Researcher: How does a small helical binder grip a surface where aromatic rings sit among charged side chains? That is the problem posed by this site on the FAD assembly factor SdhE, from an Alphaproteobacteria bacterium.

The target sequence is MNTAHSEDVESRRKRLRFRSHYRGMKEMDLLMGSFAVSHIDEFGHEQLDFYEALLDADDLDVWSWITGKPAPNDFDTPVLQMIRDFKFYEHNN

The starting 65-residue minibinder is SPFTLKQLEKGFKNFVKVVADAIESGDLEDARENVEYFAENAEFLSRDLVRAARRALGLPPEDEQ

The predicted pose of the binder on its target:
Amino acid sequence: MNTAHSEDVESRRKRLRFRSHYRGMKEMDLLMGSFAVSHIDEFGHEQLDFYEALLDADDLDVWSWITGKPAPNDFDTPVLQMIRDFKFYEHNN
Amino acid sequence: SPFTLKQLEKGFKNFVKVVADAIESGDLEDARENVEYFAENAEFLSRDLVRAARRALGLPPEDEQ
């Protein structure tokens, strides 16, 4: 009974989680896969929009934004900051 | 957004490589974890593969549940 314009959020989460795990760059696979396991179930459609945009971007660009370079406005979102914070905790240990 | 064929191709190729590499290196726990993850999602992924292929061919969607 759902409308055609709205994929249910769980299906969206499953697709983006799959895309997070198998990107083809080892450091990004580990980081984004782990991040998705920890956080994607709490994302609504708006946060998934921001996350999907990052998954659509070039992996080297995204890696640079996570590891210290400023992101362009379109990618400088709360979700990017969550990923930066997630990496800091895992690395700081 | 629904899967594109290119997104699925990338994901499936990388999944196979991860599992094959883990088996060759003897990291059977890592291989097993990846296989179990894929298996838990296999029906979803298979359905979406057919949907993505039909969209790429310009075919109408299949009757879905």
């Amino acid at each position: 009974m759902n409308t055609a314009h709205s994929e249910d959020v769980e299906s969206r989460r499953k697709r983006l989680r799959f895309r997070s795990h198998y990107r083809g760059m080892k450091e990004m696979d580990l980081l984004m896969g782990s991040f998705a396991v920890s956080h994607i179930d709490e994302f609504g459609h708006e946060q998934l929009d921001f996350y999907e945009a990052l998954l659509d971007a070039d992996d080297l660009d995204v890696w640079s934004w996570i590891t210290g370079k400023p992101a362009p406005n379109d990618f400088d979102t709360p979700v990017l900051q969550m990923i930066r914070d997630f990496k800091f905790y895992e690395h700081n240990n | 957004s629904p899967f594109t064929l290119k997104q699925l191709e990338k994901g499936f190729k990388n999944f196979v490589k991860v599992v094959a590499d883990a088996i060759e290196s003897g990291d059977l726990e890592d291989a097993r974890e990846n296989v179990e993850y894929f298996a838990e999602n296999a029906e979803f992924l298979s359905r979406d593969l057919v949907r993505a292929a039909r969209r790429a061919l310009g075919l109408p969607p299949e009757d879905e549940q």

Modeller: Rings offer surface to bury, but covering the charges beside them costs water contacts that need replacing. All structures and outcomes here come from computation, with nothing measured experimentally. Each design is compared with the template, meaning the best so far.

Researcher: What does Asn14→Glu do in the binder's first helix?

Modeller: It ranks far worse. Asn14 hydrogen-bonds to the backbone of target Tyr22 and lies against that residue and Gly24. With glutamate, the binder cannot be placed reliably. A longer, charged side chain that cannot donate a hydrogen bond probably suits this close backbone approach poorly.

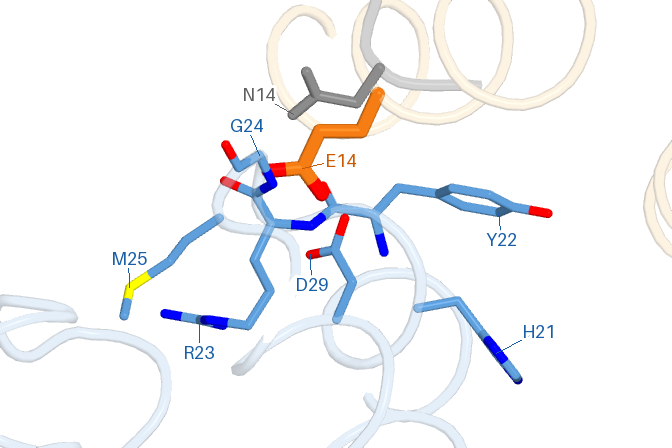
Asn14→Glu overlaid on the earlier pose near target Tyr22, Arg23 and Gly24, with the old side chain gray, the new one orange and target residues blue. Here and below, any dashes link polar atoms that lie close in one sampled model; a bond that most other predictions lack is treated as absent in the text.

Researcher: And Leu45→Phe, in the second helix?

Modeller: Predicted binding is greatly reduced. Leu45 rests against target Phe18, whereas the variant has no dependable pose. Both side chains are hydrophobic, so the likely difficulty is fitting a larger, rigid ring.

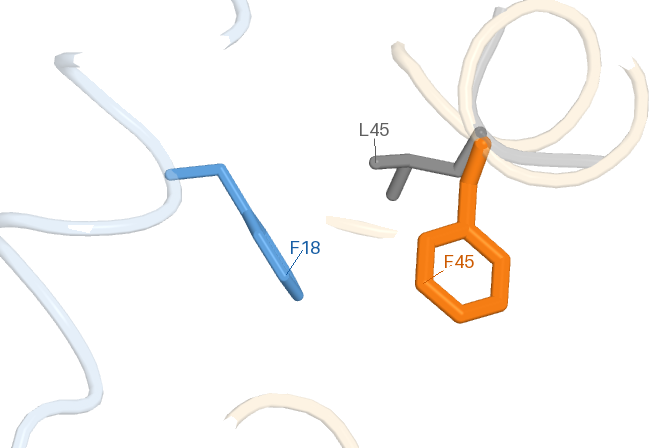
Leu45→Phe overlaid on the earlier pose beside target Phe18.

Researcher: What about Lys10→Thr in the first helix?

Modeller: It ranks about level with the template. Lys10 lies against target Arg23, bringing like charges together, while threonine only grazes Tyr22 and Arg23. Relief of repulsion may be offset by lost packing.

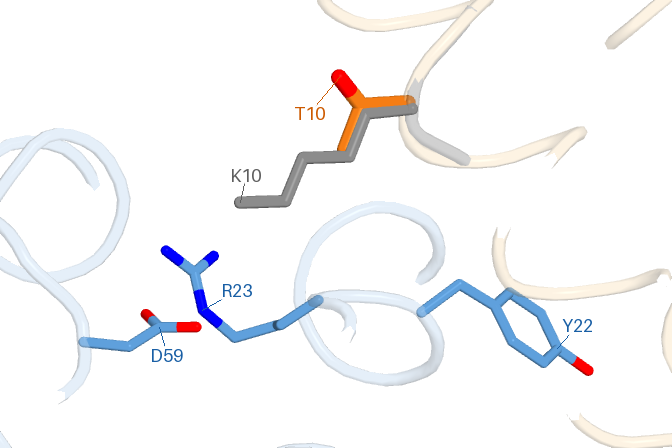
Lys10→Thr with target Tyr22, Arg23 and Asp59.

Researcher: How does Asn41→Pro fare?

Modeller: This design ranks much worse and has no trustworthy pose. Asn41 only brushes target Lys14, so little direct contact is at stake. Proline lacks the backbone hydrogen that a helix needs, and presumably distorts the binder's second helix.

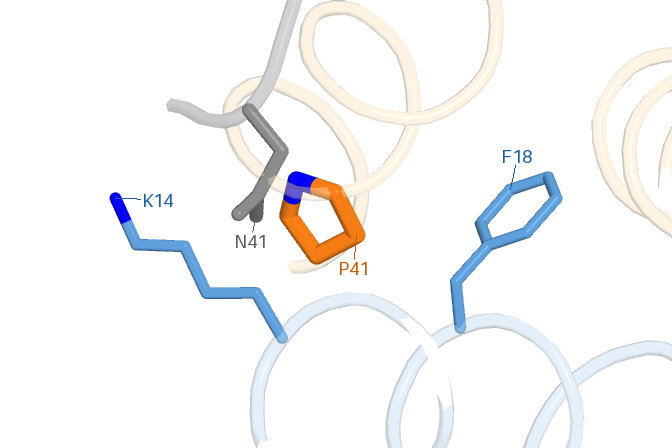
Asn41→Pro overlaid on the earlier pose near target Lys14 and Phe18.

Researcher: And Phe3→Pro, at the start of the first helix?

Modeller: Predicted binding is sharply reduced. Phe3 spreads across target Arg15, Phe18 and Arg19, and with proline the docking becomes uncertain. Helix starts often accept proline, so losing the broad aromatic surface may matter more than backbone strain.

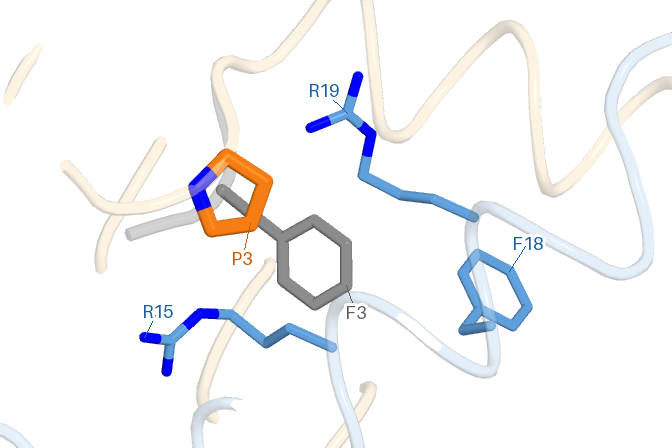
Phe3→Pro overlaid on the earlier pose with target Arg15, Phe18 and Arg19.

Researcher: What follows from Phe44→Tyr in the second helix?

Modeller: It ranks worse. Phe44 nestles against target Ser11, Lys14 and Arg15. Tyrosine stays against Lys14 and hydrogen-bonds to its backbone, but loses the other packing. Satisfying the hydroxyl may pull the ring from a better seat.

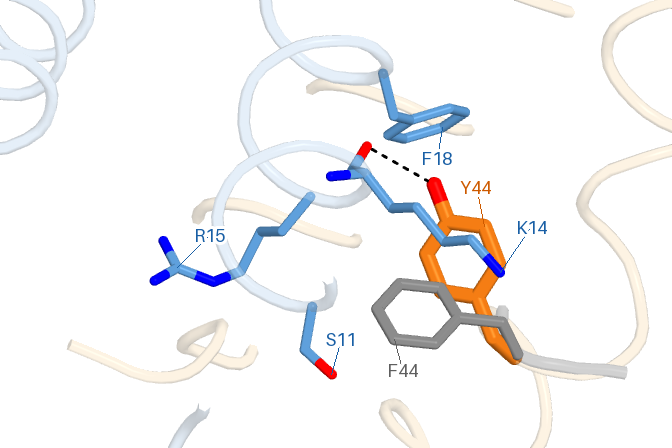
Phe44→Tyr among target Ser11, Lys14, Arg15 and Phe18.

Researcher: What does Val18→Lys do in the first helix?

Modeller: Predicted binding is improved. Valine hardly reaches target Tyr22. Lysine lies along Tyr22 and Asp29, hydrogen-bonds to the backbone of His21 and forms a salt bridge with Asp29. Its length seems to serve twice, with the carbon chain covering the ring and the amine reaching polar partners. This design becomes the template.

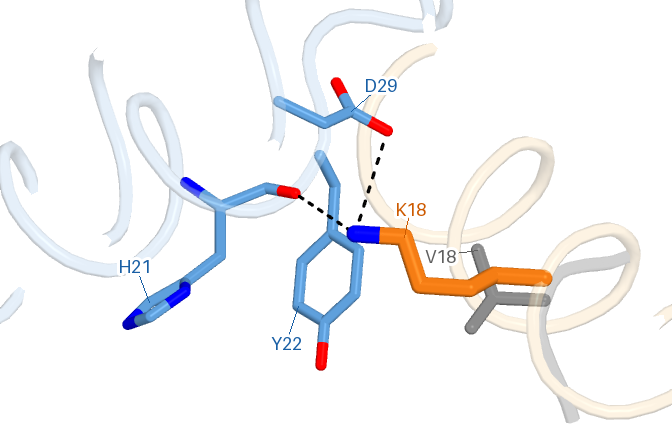
Val18→Lys with target His21, Tyr22 and Asp29.

Researcher: With Lys18 in place, what about Val50→Met?

Modeller: The design ranks far worse. Neither side chain at this second-helix position makes lasting contact with the target, so the contacts offer no explanation. Methionine might disturb the binder's own packing.

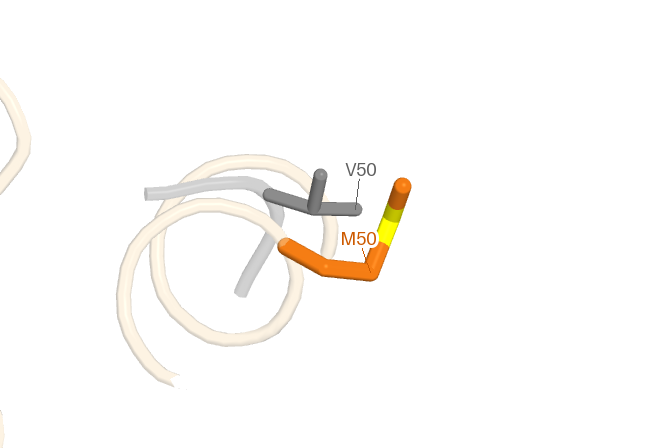
Val50→Met, with no target residue near enough to be drawn.

Researcher: And Pro2→Gly in the binder's opening loop?

Modeller: Predicted binding is essentially unchanged. Both residues just skim target Arg15. Binder Ser1 loses its backbone hydrogen bond to that arginine, which suggests that this bond contributes little. The template keeps proline.

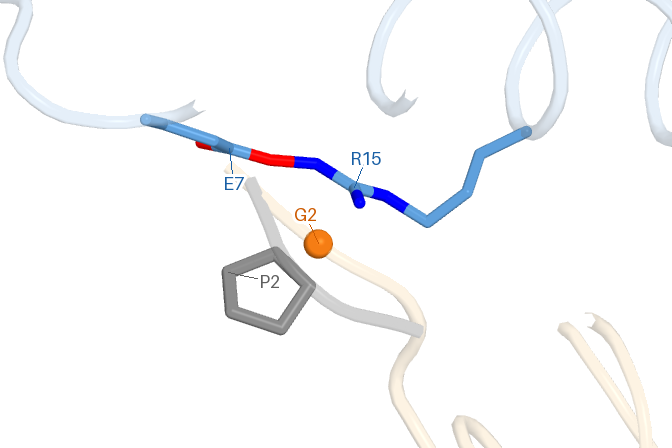
Pro2→Gly near target Glu7 and Arg15.

Researcher: How does Leu45→Tyr compare?

Modeller: It ranks well below the template, a large drop. Like leucine, tyrosine meets target Phe18, but the pose shifts. Binder Asp48 gains packing against target Arg15, while binder Ser1 loses its bond to Arg15 and Phe3 leaves Arg15 and Phe18. Taken with the phenylalanine result, this suggests that an aromatic ring is too bulky here.

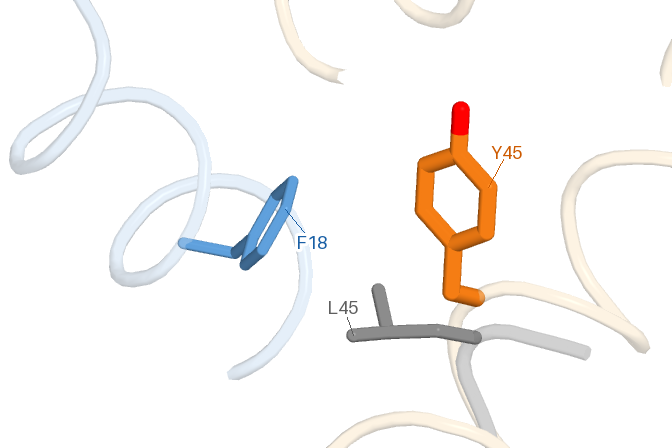
Leu45→Tyr beside target Phe18.

Researcher: What happens with Gln7→Tyr in the first helix?

Modeller: Predicted binding is strongly reduced. Gln7 leans on target Arg19. Tyrosine keeps that contact, reaches Asp56 and hydrogen-bonds to its backbone. However, the same Ser1 and Phe3 contacts disappear, and binder Asp48 comes near the like charge of target Glu7. The local gain may come at the expense of the wider fit.

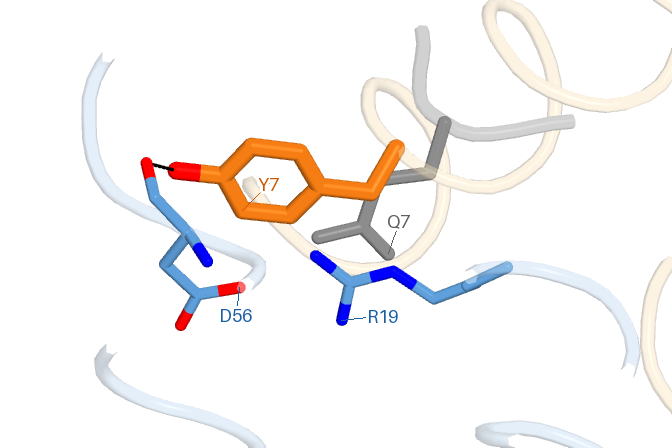
Gln7→Tyr with target Arg19 and Asp56.

Researcher: And Phe15→Tyr, further along that helix?

Modeller: It ranks about the same, so the template stands. Either ring sits against target Tyr22. The pose moves and again sheds those Ser1 and Phe3 contacts, but binder Thr4 now meets target Asp56, and Gln7 lies against target Arg23 and bonds to its backbone. Losing the original contacts is apparently tolerable when others replace them.

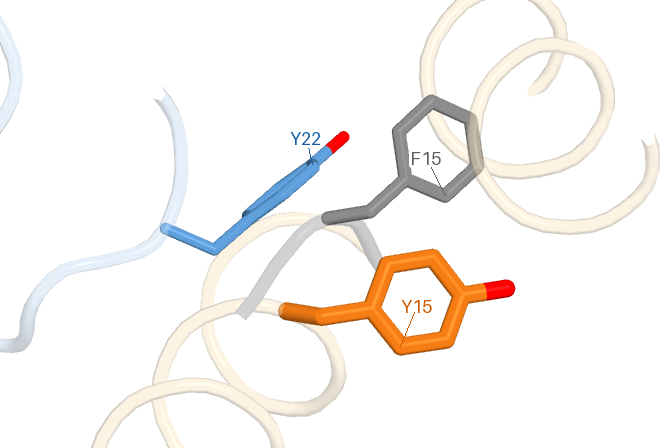
Phe15→Tyr beside target Tyr22.

Researcher: What about Phe15→Arg?

Modeller: That ranks far worse, with no reliable placement to replace the ring's contact with target Tyr22. Since phenylalanine and tyrosine perform alike, the position seems to need an uncharged aromatic face, which flexible, charged arginine cannot supply.

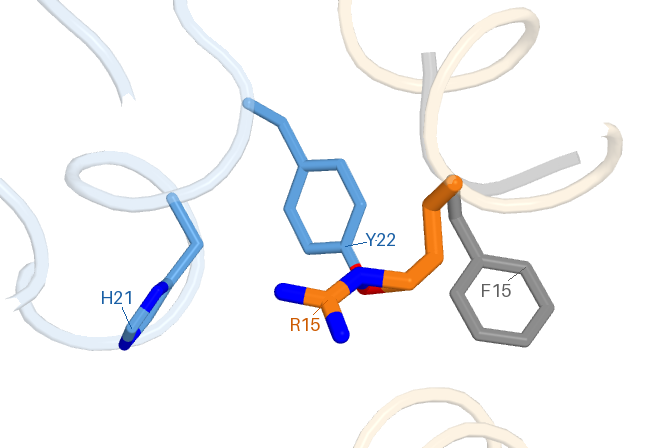
Phe15→Arg with target His21 and Tyr22.

Researcher: How does Lys10→Ile fare?

Modeller: Predicted binding is reduced. Isoleucine gives up lysine's packing and repulsion at target Arg23, making only glancing contact with it and Tyr22. Threonine does likewise without a penalty, so the contacts do not account for the difference. Extra hydrophobic bulk may be unwelcome at this polar edge.

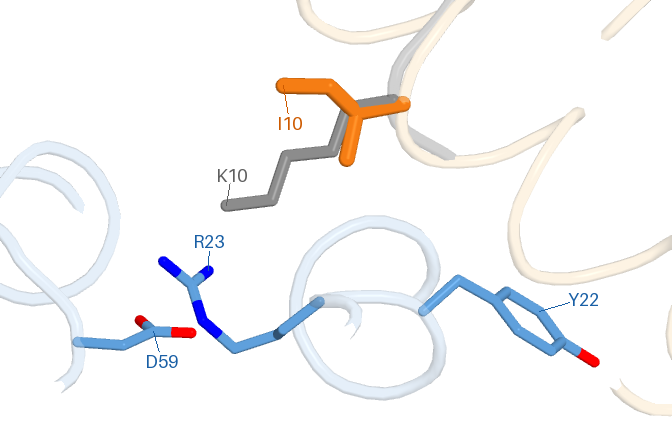
Lys10→Ile with target Tyr22, Arg23 and Asp59.

Researcher: And Asn34→His in the second helix?

Modeller: It ranks much worse. Histidine retains asparagine's hydrogen bond to target Tyr22 and adds packing there. Yet binder Asn14 and Lys18 lose their bonds to the backbone of target Tyr22 and His21, respectively. Binder Lys10 also moves away from target Arg23, easing that repulsion. The larger ring plausibly pushes the first helix off its backbone partners.

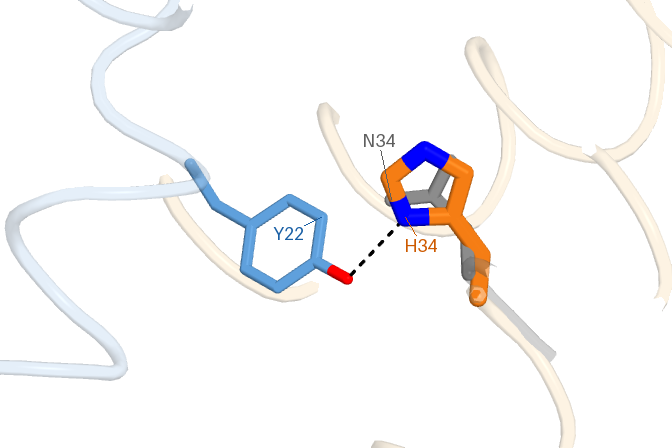
Asn34→His beside target Tyr22.

Researcher: What does Phe12→Arg do in the first helix?

Modeller: Predicted binding is heavily reduced. Phe12 rests against target Phe18, and the arginine variant yields no credible pose. Putting a charge into this hydrophobic cluster probably disrupts the interface, the binder's core or both.

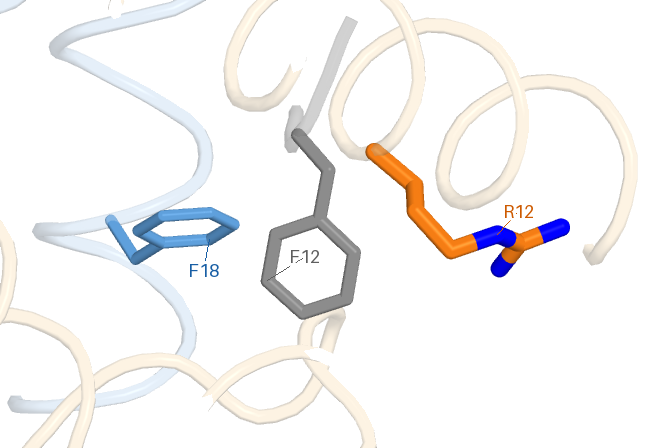
Phe12→Arg overlaid on the earlier pose beside target Phe18.

Researcher: What about Lys10→Ala?

Modeller: It ranks better and becomes the template, carrying Lys18 with it. Lysine's repulsion with target Arg23 is gone, and alanine only brushes Arg23 and Gly24. The binder settles differently: Ser1 bonds to the backbone of target Asp56, Thr4 lies against Asp56, and Phe3 meets Asp58. These replace the Ser1 bond to target Arg15 and the Phe3 contacts with Arg15 and Phe18. Threonine and isoleucine also remove the charge without any gain, so alanine's small size or preference for helices probably matters.

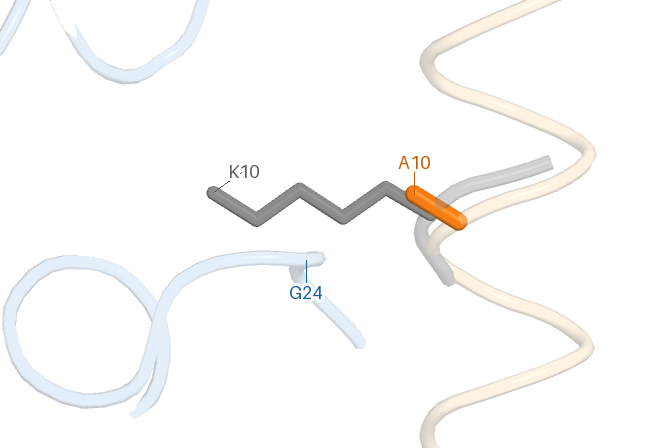
Lys10→Ala near target Gly24, with the old binder overlaid on the new pose.

Researcher: On that template, how does Tyr37→Lys fare?

Modeller: The design ranks far worse. From the second helix, Tyr37 spans target Phe18, His21 and Tyr22, and with lysine the pose is left unresolved. A narrow, charged chain seems a poor substitute for a ring among rings.

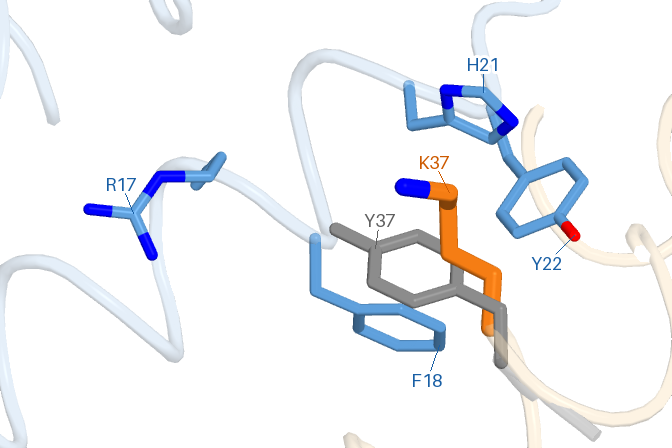
Tyr37→Lys overlaid on the earlier pose with target Arg17, Phe18, His21 and Tyr22.

Researcher: And Phe38→Leu, next door?

Modeller: Predicted binding is greatly reduced. Phe38 bridges target Phe18 and Tyr22, while the leucine variant cannot be docked with any certainty. Hydrophobicity alone appears insufficient, and the ring's reach and flat shape probably count.

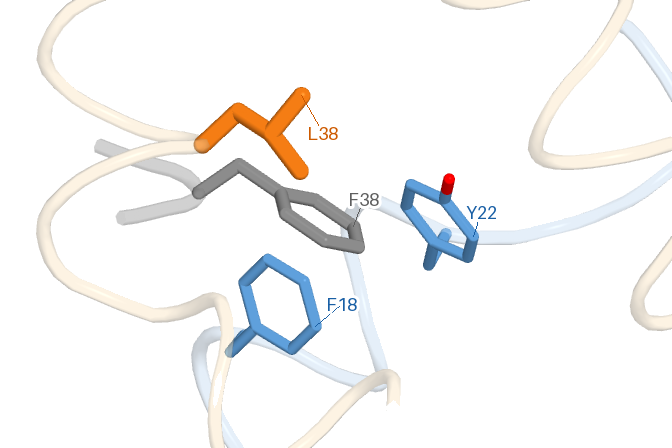
Phe38→Leu with target Phe18 and Tyr22.

Researcher: Which design is best overall?

Modeller: The one combining Val18→Lys and Lys10→Ala. It ranks far better than the start and has a confidently predicted interface.

Its sequence is SPFTLKQLEAGFKNFVKKVADAIESGDLEDARENVEYFAENAEFLSRDLVRAARRALGLPPEDEQ

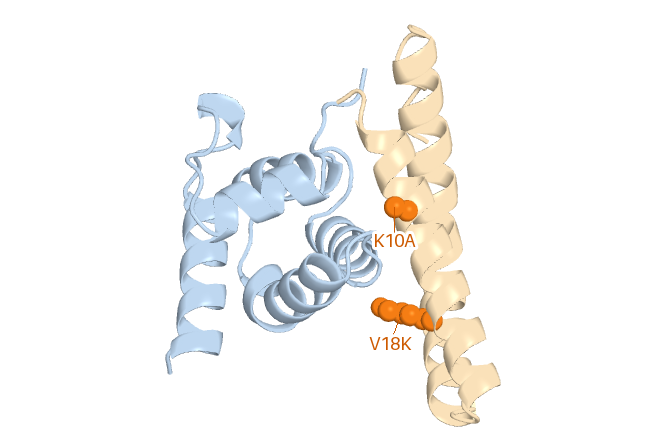
The final complex, with the target pale blue, the binder pale orange and side chains that differ from the start as orange spheres.

Researcher: So what does this target want from a binder?

Modeller: The predictions favor closely fitted hydrophobic cover over target Phe18 and Tyr22. On the binder, that means aromatic rings at positions 37 and 38, phenylalanine or tyrosine at 15, and leucine at 45. Phe44 is preferred beside target Lys14 and Arg15. Phe3 and Phe12 also look worth keeping, although their replacements were tested before the final shift in pose.

Around that center, the predictions favor compact asparagines at binder positions 14 and 34 for hydrogen bonding, a long lysine at 18 reaching target Asp29, and a small alanine at 10 near target Arg23. They disfavor charged replacements for the central rings, proline within the second helix, and added bulk at binder positions 7, 34, 45 and 50. An extra hydrogen bond or contact is not expected to help if it unsettles the surrounding fit.